Substitutions in a minibinder against endoglucanase E-4

The target is endoglucanase E-4 from Actinomycetes, or possibly one domain of it: MSTSISAWRTGLTANLTITDTGSAAVDGWALGFTLAAGQTISSGWNATYSPASGSVTARNAGYHAAIPVNGSVTIGFQAGHTGNTAAPTGFTLNGNACGE

The starting minibinder is: SLNYNYAGLRDSNEDVSLLADLITIHNQIEEDPRLMRRNRRLMRELKRMMRRFHEALKRGGPSEDLRRAIRDLVRRYRAQ

Backbone model:
Amino acid sequence: MSTSISAWRTGLTANLTITDTGSAAVDGWALGFTLAAGQTISSGWNATYSPASGSVTARNAGYHAAIPVNGSVTIGFQAGHTGNTAAPTGFTLNGNACGE
Amino acid sequence: SLNYNYAGLRDSNEDVSLLADLITIHNQIEEDPRLMRRNRRLMRELKRMMRRFHEALKRGGPSEDLRRAIRDLVRRYRAQ
């Protein structure tokens, strides 16, 4: 997992890159993470995000449900914030902890 | 709805990053009067690029020429 956050006074954009560094392709991914306090997703792309705040799950959009070994997928969202622009934490992929 | 998909984004990690860059730069300039004064021309270009990018995404994705134009705009903004 890698993240990139870009922010302005009331909002931010995030790019999240999921890389399969395991020995087998991932089929049907769901990415879990915790948004920083005060952040609320307003729009997203390349995935469906729910709920909009707190502990969020980003699910594949159907058309790139598979990640080959050493392959990657980048998804993104726009969120509002109230001053805290920290990156998401606690990443899981299909329920398994993954690194930043 | 909080989520949307563009057919042209599904296989292009770069285009996802370009979309995020355009949104970010637009909002940074719009909320800061000093950046707006410095970047009036760039902001007009950016709004034009955002329209072209969104239309291209609906039609399967941007041309390489459009990607290059967007990358150049982002580079020029960040070099200031």

All structures and outcomes here are computed predictions, untested by experiment.

T24S shortens Thr24, which sits in the binder's first helix, rests against target Ser6 and Trp8, and hydrogen-bonds to target Thr13. Does it weaken or strengthen the predicted grip relative to the baseline, meaning the best design so far? Neither, so the starting design remains the baseline. Ser24 keeps only the Trp8 contact, but new hydrogen bonds from binder Leu2 and Asn5 to target Ser42 and Asn46 may compensate.

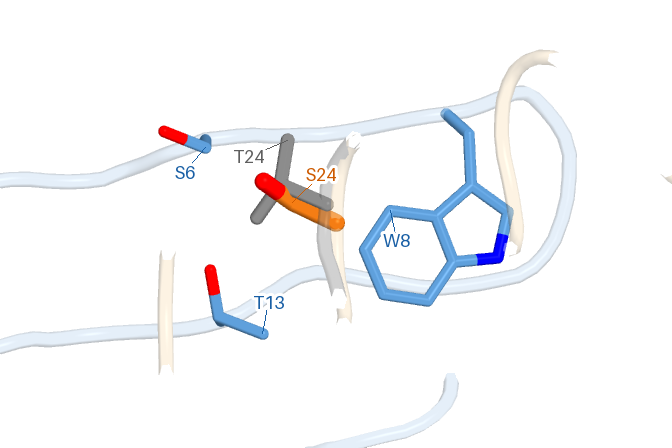
T24S, with the old side chain gray, the new one orange, and target Ser6, Trp8 and Thr13 blue. Here and below, any dashes link polar atoms that lie close in one sampled model; the text goes by what most predictions agree on, which may be fewer bonds.

True or false: T24L, which replaces that same hydrogen-bonding threonine with leucine, is predicted to bind less tightly than the baseline. False; binding is roughly equal. Leu24 lies against target Ser6 and Trp8 without bonding to Thr13, suggesting that this hydrogen bond is dispensable.

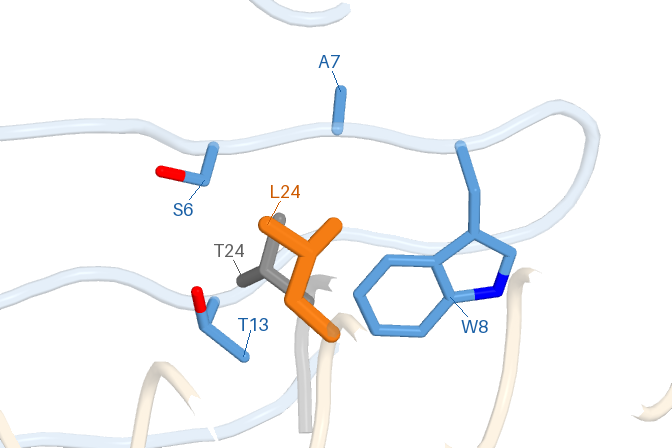
T24L beside target Ser6, Ala7, Trp8 and Thr13.

Arg10, in the loop before the binder's first helix, leans on target Tyr63. Does R10P push predicted affinity up or down? Up, by a large margin, and R10P enters the baseline. Pro10 settles against target Trp45, binder Asp11 takes over the Tyr63 contact, and binder Asn13 gains a hydrogen bond to the backbone of target Ser72. Proline's rigid ring may hold the loop in a shape that suits this aromatic surface.

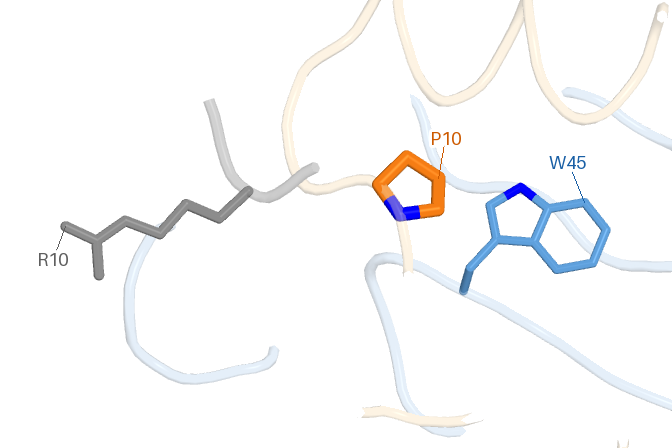
R10P near target Trp45, with the old binder overlaid on the new pose.

Ala20, in the binder's first helix, only grazes target Thr13 and Asn15. Does A20E weaken or strengthen the predicted grip? It weakens it greatly. The binder can no longer be placed reliably, so its contacts are unknown. Probably the helix lies too close to the target here to accommodate a long, charged side chain.

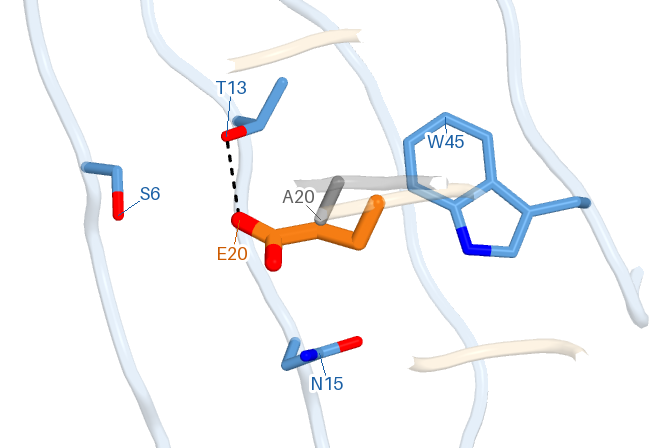
A20E with target Ser6, Thr13, Asn15 and Trp45.

Farther along the helix, binder Gln28 hydrogen-bonds to the backbone of target Ala7. True or false: Q28R is expected to bind less tightly than the baseline. True. Arg28 keeps that bond, so the contacts do not explain the loss.

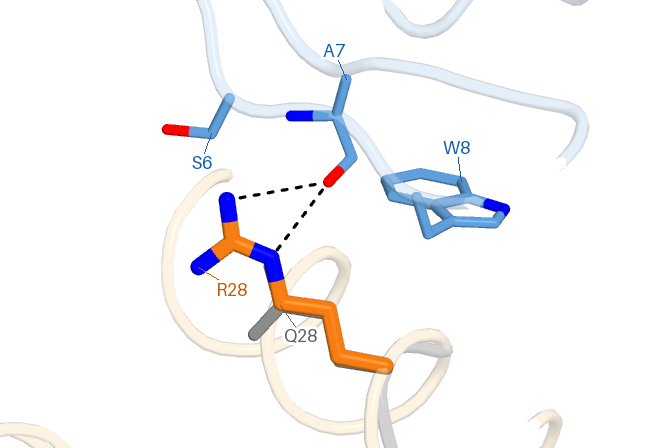
Q28R alongside target Ser6, Ala7 and Trp8.

Leu2, in the binder's opening loop, makes no lasting contact with the target. Would you expect L2F to move computed affinity up or down? Neither direction, it seems. Phe2 also finds no steady partner, which probably leaves its ring little to contribute.

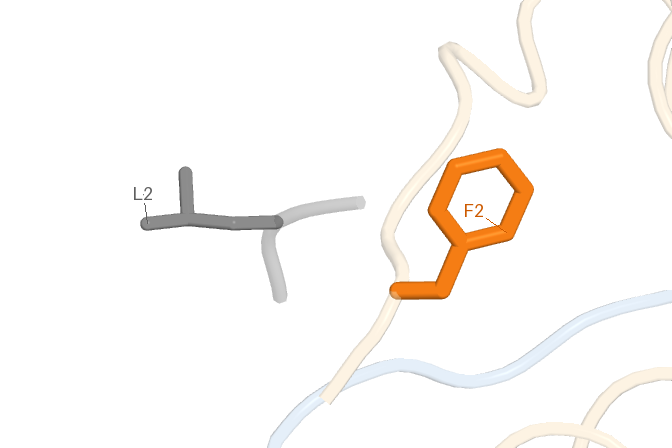
L2F, with the old binder overlaid on the new pose and no target residue close enough to show.

Glu31, in the binder's first helix, contacts target Trp8 and Arg9, hydrogen-bonding to the arginine's backbone and forming a salt bridge with its side chain. Does E31F loosen or tighten the modelled grip? It loosens it greatly, and no trustworthy binding arrangement emerges. Phenylalanine cannot make those polar interactions and apparently offers nothing in exchange on this baseline.

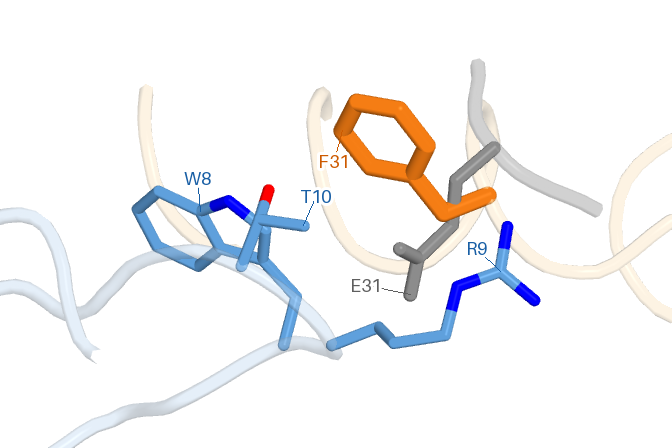
E31F with target Trp8, Arg9 and Thr10.

Early in the helix, binder Asn13 touches target Val73 and Thr74 and hydrogen-bonds to the backbones of Ser72 and Thr74, as well as the Ser72 side chain. True or false: N13S is predicted to bind less tightly than the baseline. True, far less tightly. Ser13 makes only a hydrogen bond to Thr74, probably because a short hydroxyl cannot span this strand as an amide does.

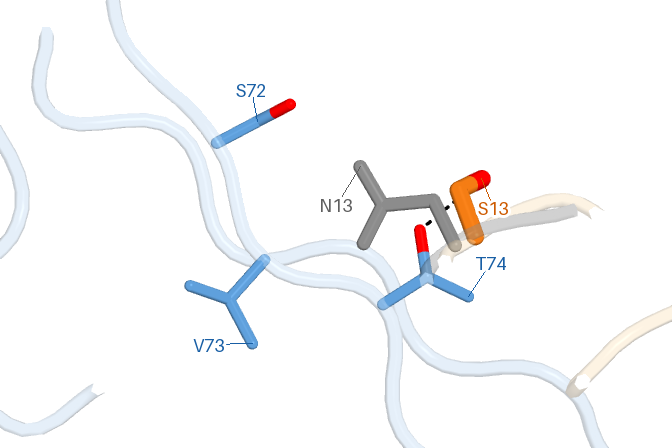
N13S beside target Ser72, Val73 and Thr74.

N13L replaces that same strand-binding asparagine with a nonpolar residue of similar size. Does predicted affinity go up or down? Sharply down, and the binder's placement becomes uncertain. Leucine's side chain cannot hydrogen-bond, so filling the space seems insufficient here.

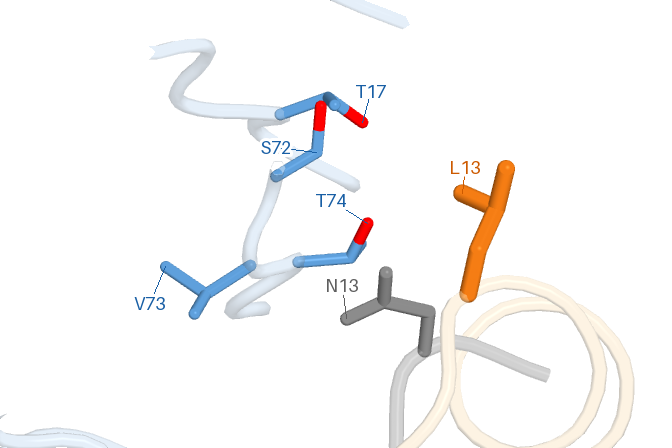
N13L with target Thr17, Ser72, Val73 and Thr74.

Ser17, a helical turn farther along the binder, brushes target Asn15 and Thr74. Does S17V weaken or strengthen the predicted grip? It strengthens it, and S17V joins R10P in the baseline. Val17 touches the same residues just as lightly, while binder Leu9 loses its contact with target Trp45. These contacts give no clear reason for the gain.

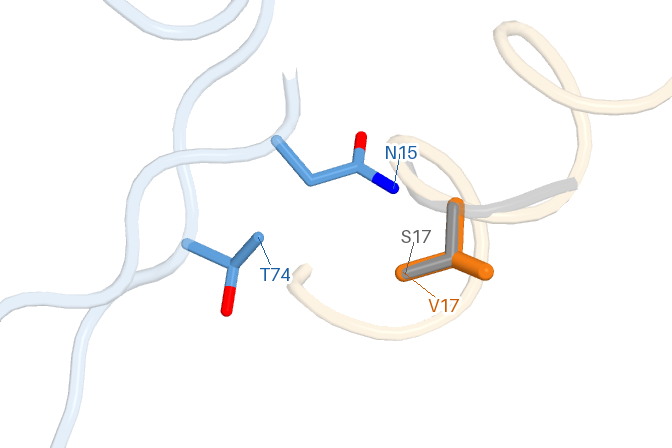
S17V near target Asn15 and Thr74.

Its helix neighbour, binder Val16, nestles among target Trp45, Asn46, Thr74 and Ile75. True or false: V16A is modelled to bind less tightly than the baseline. True, and the loss is large. Of that packing, Ala16 retains only Thr74. Backbone hydrogen bonds with target Asn15 and Trp45 appear, and binder Ile23 reaches target Gln78, but these apparently cannot make up for an underfilled hydrophobic patch.

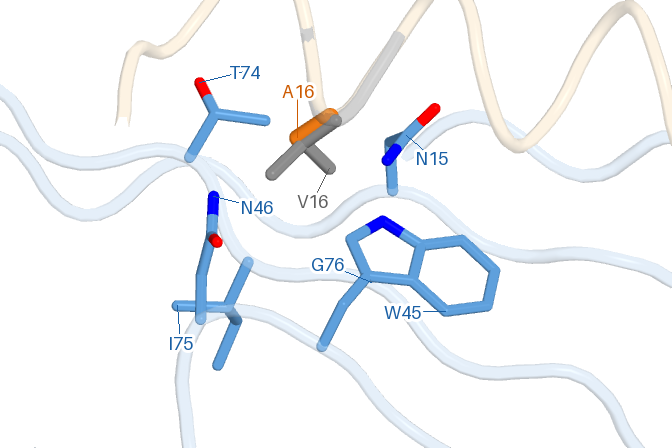
V16A among target Asn15, Trp45, Asn46, Thr74, Ile75 and Gly76.

L2E puts a negative charge in place of binder Leu2, the loop residue with no steady partner. Does it push expected affinity up or down? Down. Glu2 merely skims target Gln78, too faint a contact to account for the decline.

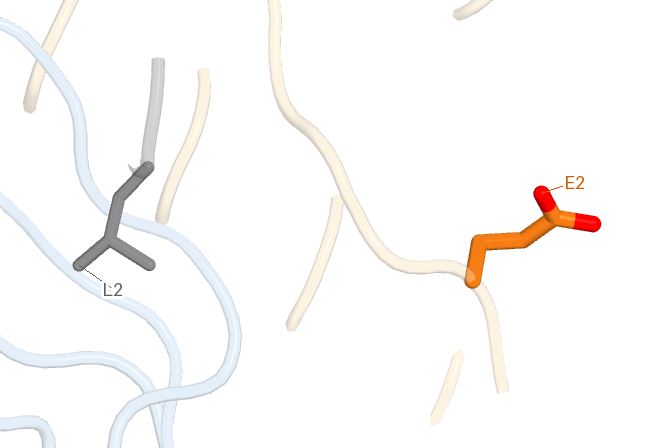
L2E, with the old binder superimposed on the new pose and no target residue near enough to draw.

Binder Asn13 still bonds to the backbones of target Ser72 and Thr74 and rests against Val73 and Thr74. Does N13T weaken or strengthen the computed grip? It weakens it greatly. Thr13 touches and hydrogen-bonds to Thr74 alone, suggesting that this baseline depends on the amide's wider hold on the strand.

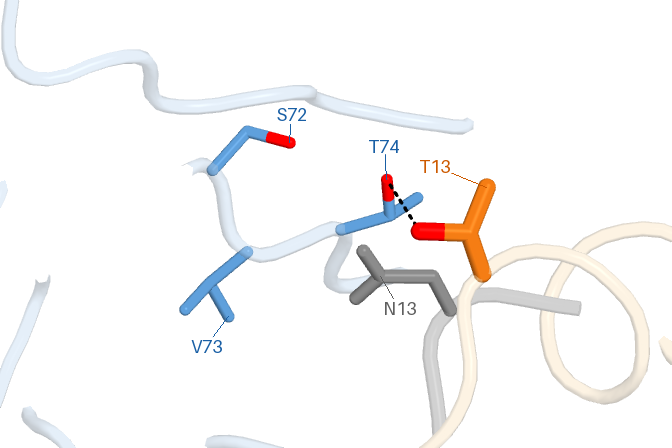
N13T next to target Ser72, Val73 and Thr74.

In the current baseline, binder Glu31 lies against target Trp8 and Arg9 and bonds to the Arg9 backbone. True or false: E31D is predicted to bind less tightly. True. Asp31 keeps its hold on Arg9 and forms a salt bridge with it, but no longer reaches Trp8. Charge pairing seems unable to replace contact with that ring.

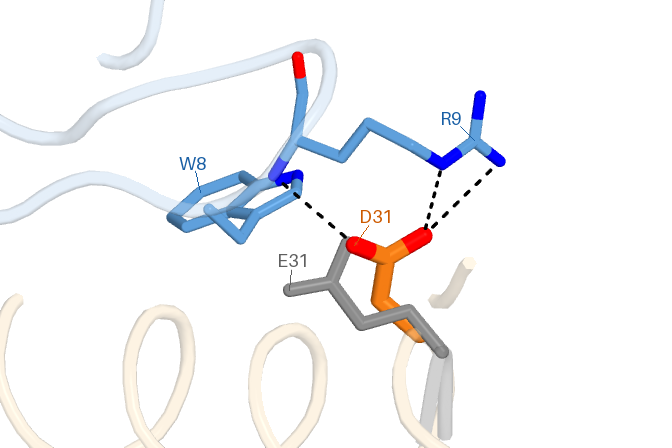
E31D beside target Trp8 and Arg9.

Asp11, in the binder's loop, rests on target Tyr63. Does D11M send predicted affinity up or down? Up, and the substitution is carried into the baseline. Met11 lies against target Trp45 and makes a backbone hydrogen bond to Asn46. Binder Pro10 shifts from Trp45 to Tyr63, binder Leu9 gains a backbone hydrogen bond to Tyr63, and binder Asn13 regains its bond to the target's Ser72 side chain. A flexible, nonpolar methionine probably suits the tryptophan and lets the whole loop seat better.

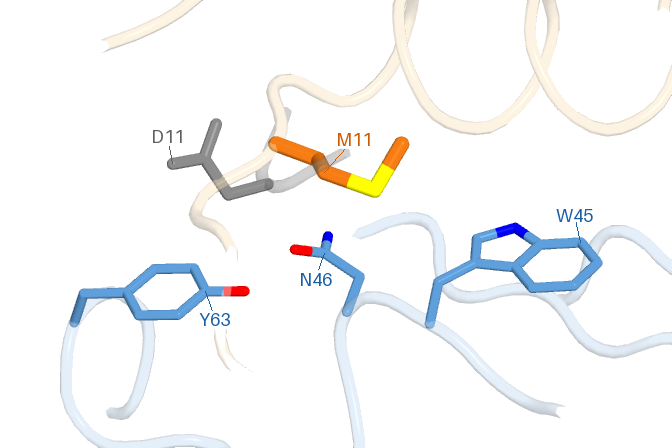
D11M with target Trp45, Asn46 and Tyr63.

With Met11 in place, binder Asn13 bonds to target Ser72 and Thr74 and contacts Val73. Does N13T weaken or strengthen the predicted grip on this baseline? Neither; it is essentially unchanged, and Asn13 stays. Threonine again engages only Thr74. The baselines of the two N13T trials differ only by D11M, so the reseated loop may reduce reliance on asparagine.

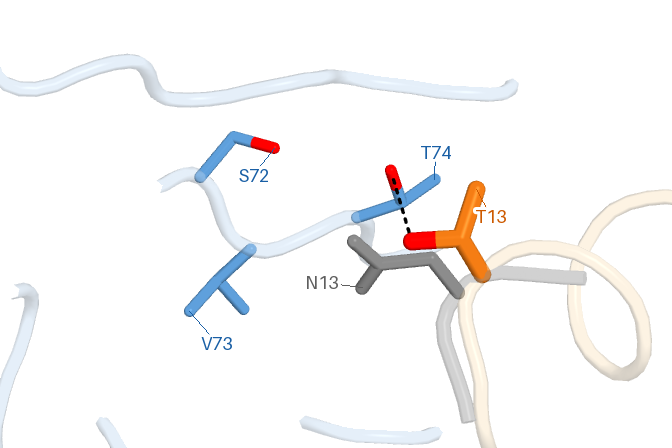
N13T alongside target Ser72, Val73 and Thr74.

Binder Val17 now makes only glancing contact with target Asn15. True or false: V17L is expected to bind less tightly than the baseline. False; binding is about equal, and valine is kept. The longer Leu17 sits more fully against Asn15, but nonpolar contact with a polar amide may be worth little.

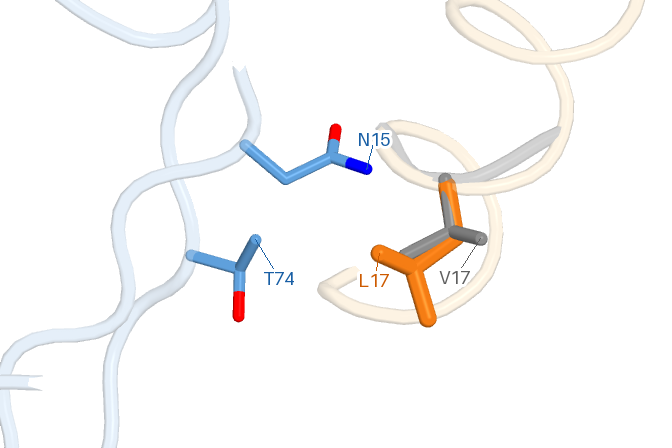
V17L near target Asn15 and Thr74.

Binder Glu31 here touches target Trp8 and Arg9, holding the latter through both a backbone hydrogen bond and a salt bridge. Does E31W push modelled affinity up or down? Neither way, it seems, so Glu31 remains. Trp31 gives up Arg9 and lies against target Trp8 and Thr10. Its broad ring may repay the lost polar interactions. Phenylalanine was tried on an earlier baseline, so the contrast need not come from the side chains alone.

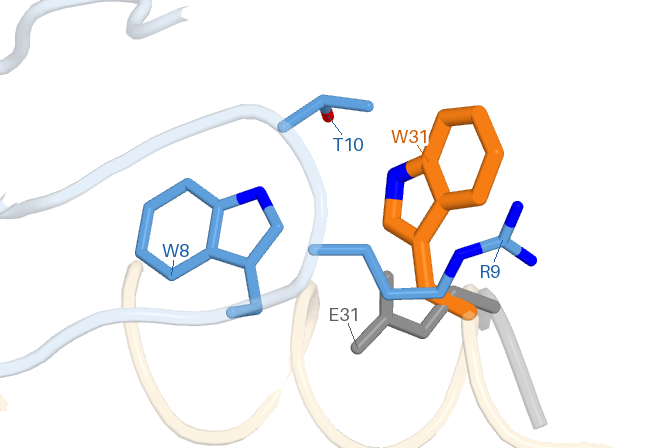
E31W with target Trp8, Arg9 and Thr10.

V17H puts a polar ring where binder Val17 skims target Asn15. Does it weaken or strengthen the predicted grip? Neither, and the baseline stands. His17 hydrogen-bonds to Asn15 and contacts both it and target Thr74, but the cost of stripping water from these polar groups may cancel the benefit.

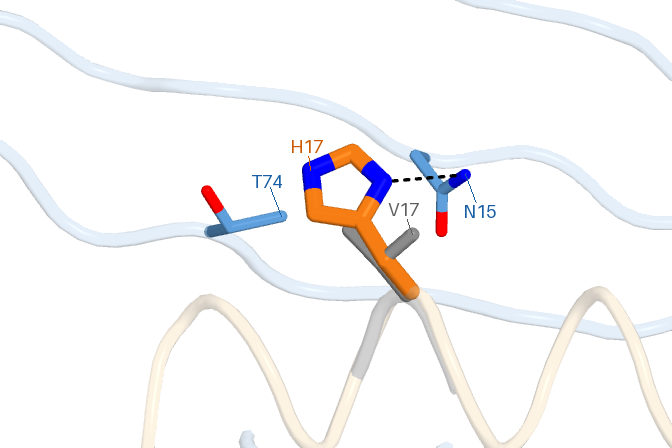
V17H beside target Asn15 and Thr74.

The best design in the series carries R10P+D11M+S17V and is predicted to bind far better than the starting design, with a confidently modelled interface: SLNYNYAGLPMSNEDVVLLADLITIHNQIEEDPRLMRRNRRLMRELKRMMRRFHEALKRGGPSEDLRRAIRDLVRRYRAQ

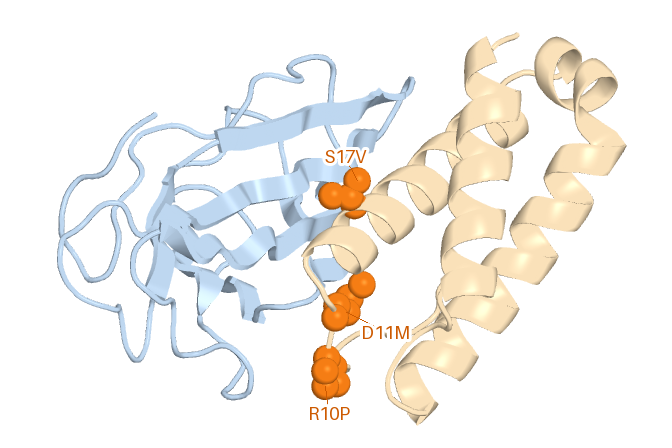
The whole final complex, with the target pale blue, the binder pale orange, and side chains that differ from the start as orange spheres.

The predictions favor a binder that covers target Trp45 and Tyr63 with a loop and extends a helix across the strands to Trp8. In the binder's loop, rigid Pro10 and nonpolar Met11 do better than the charged residues they replace. In its helix, position 16 needs hydrophobic bulk, with valine far ahead of alanine. Binder Leu19 and Ile23 also cover Trp45, and binder Asn27 meets Trp8, though no trial varies them. Asparagine is the safest choice at binder position 13, where it bonds to the target's backbone; threonine matches it only with Met11 present. Position 31 seems to need a side chain that reaches Trp8 and an adjoining target residue, as glutamate and tryptophan do.

Elsewhere on the binder, position 17 prefers valine to serine and accepts leucine or histidine about as well, while position 24 tolerates threonine, serine or leucine. On the baselines tried, the predictions argue most strongly against glutamate at 20, alanine at 16, serine or leucine at 13 and phenylalanine at 31. They also disfavor aspartate at 31, arginine at 28 and glutamate at 2.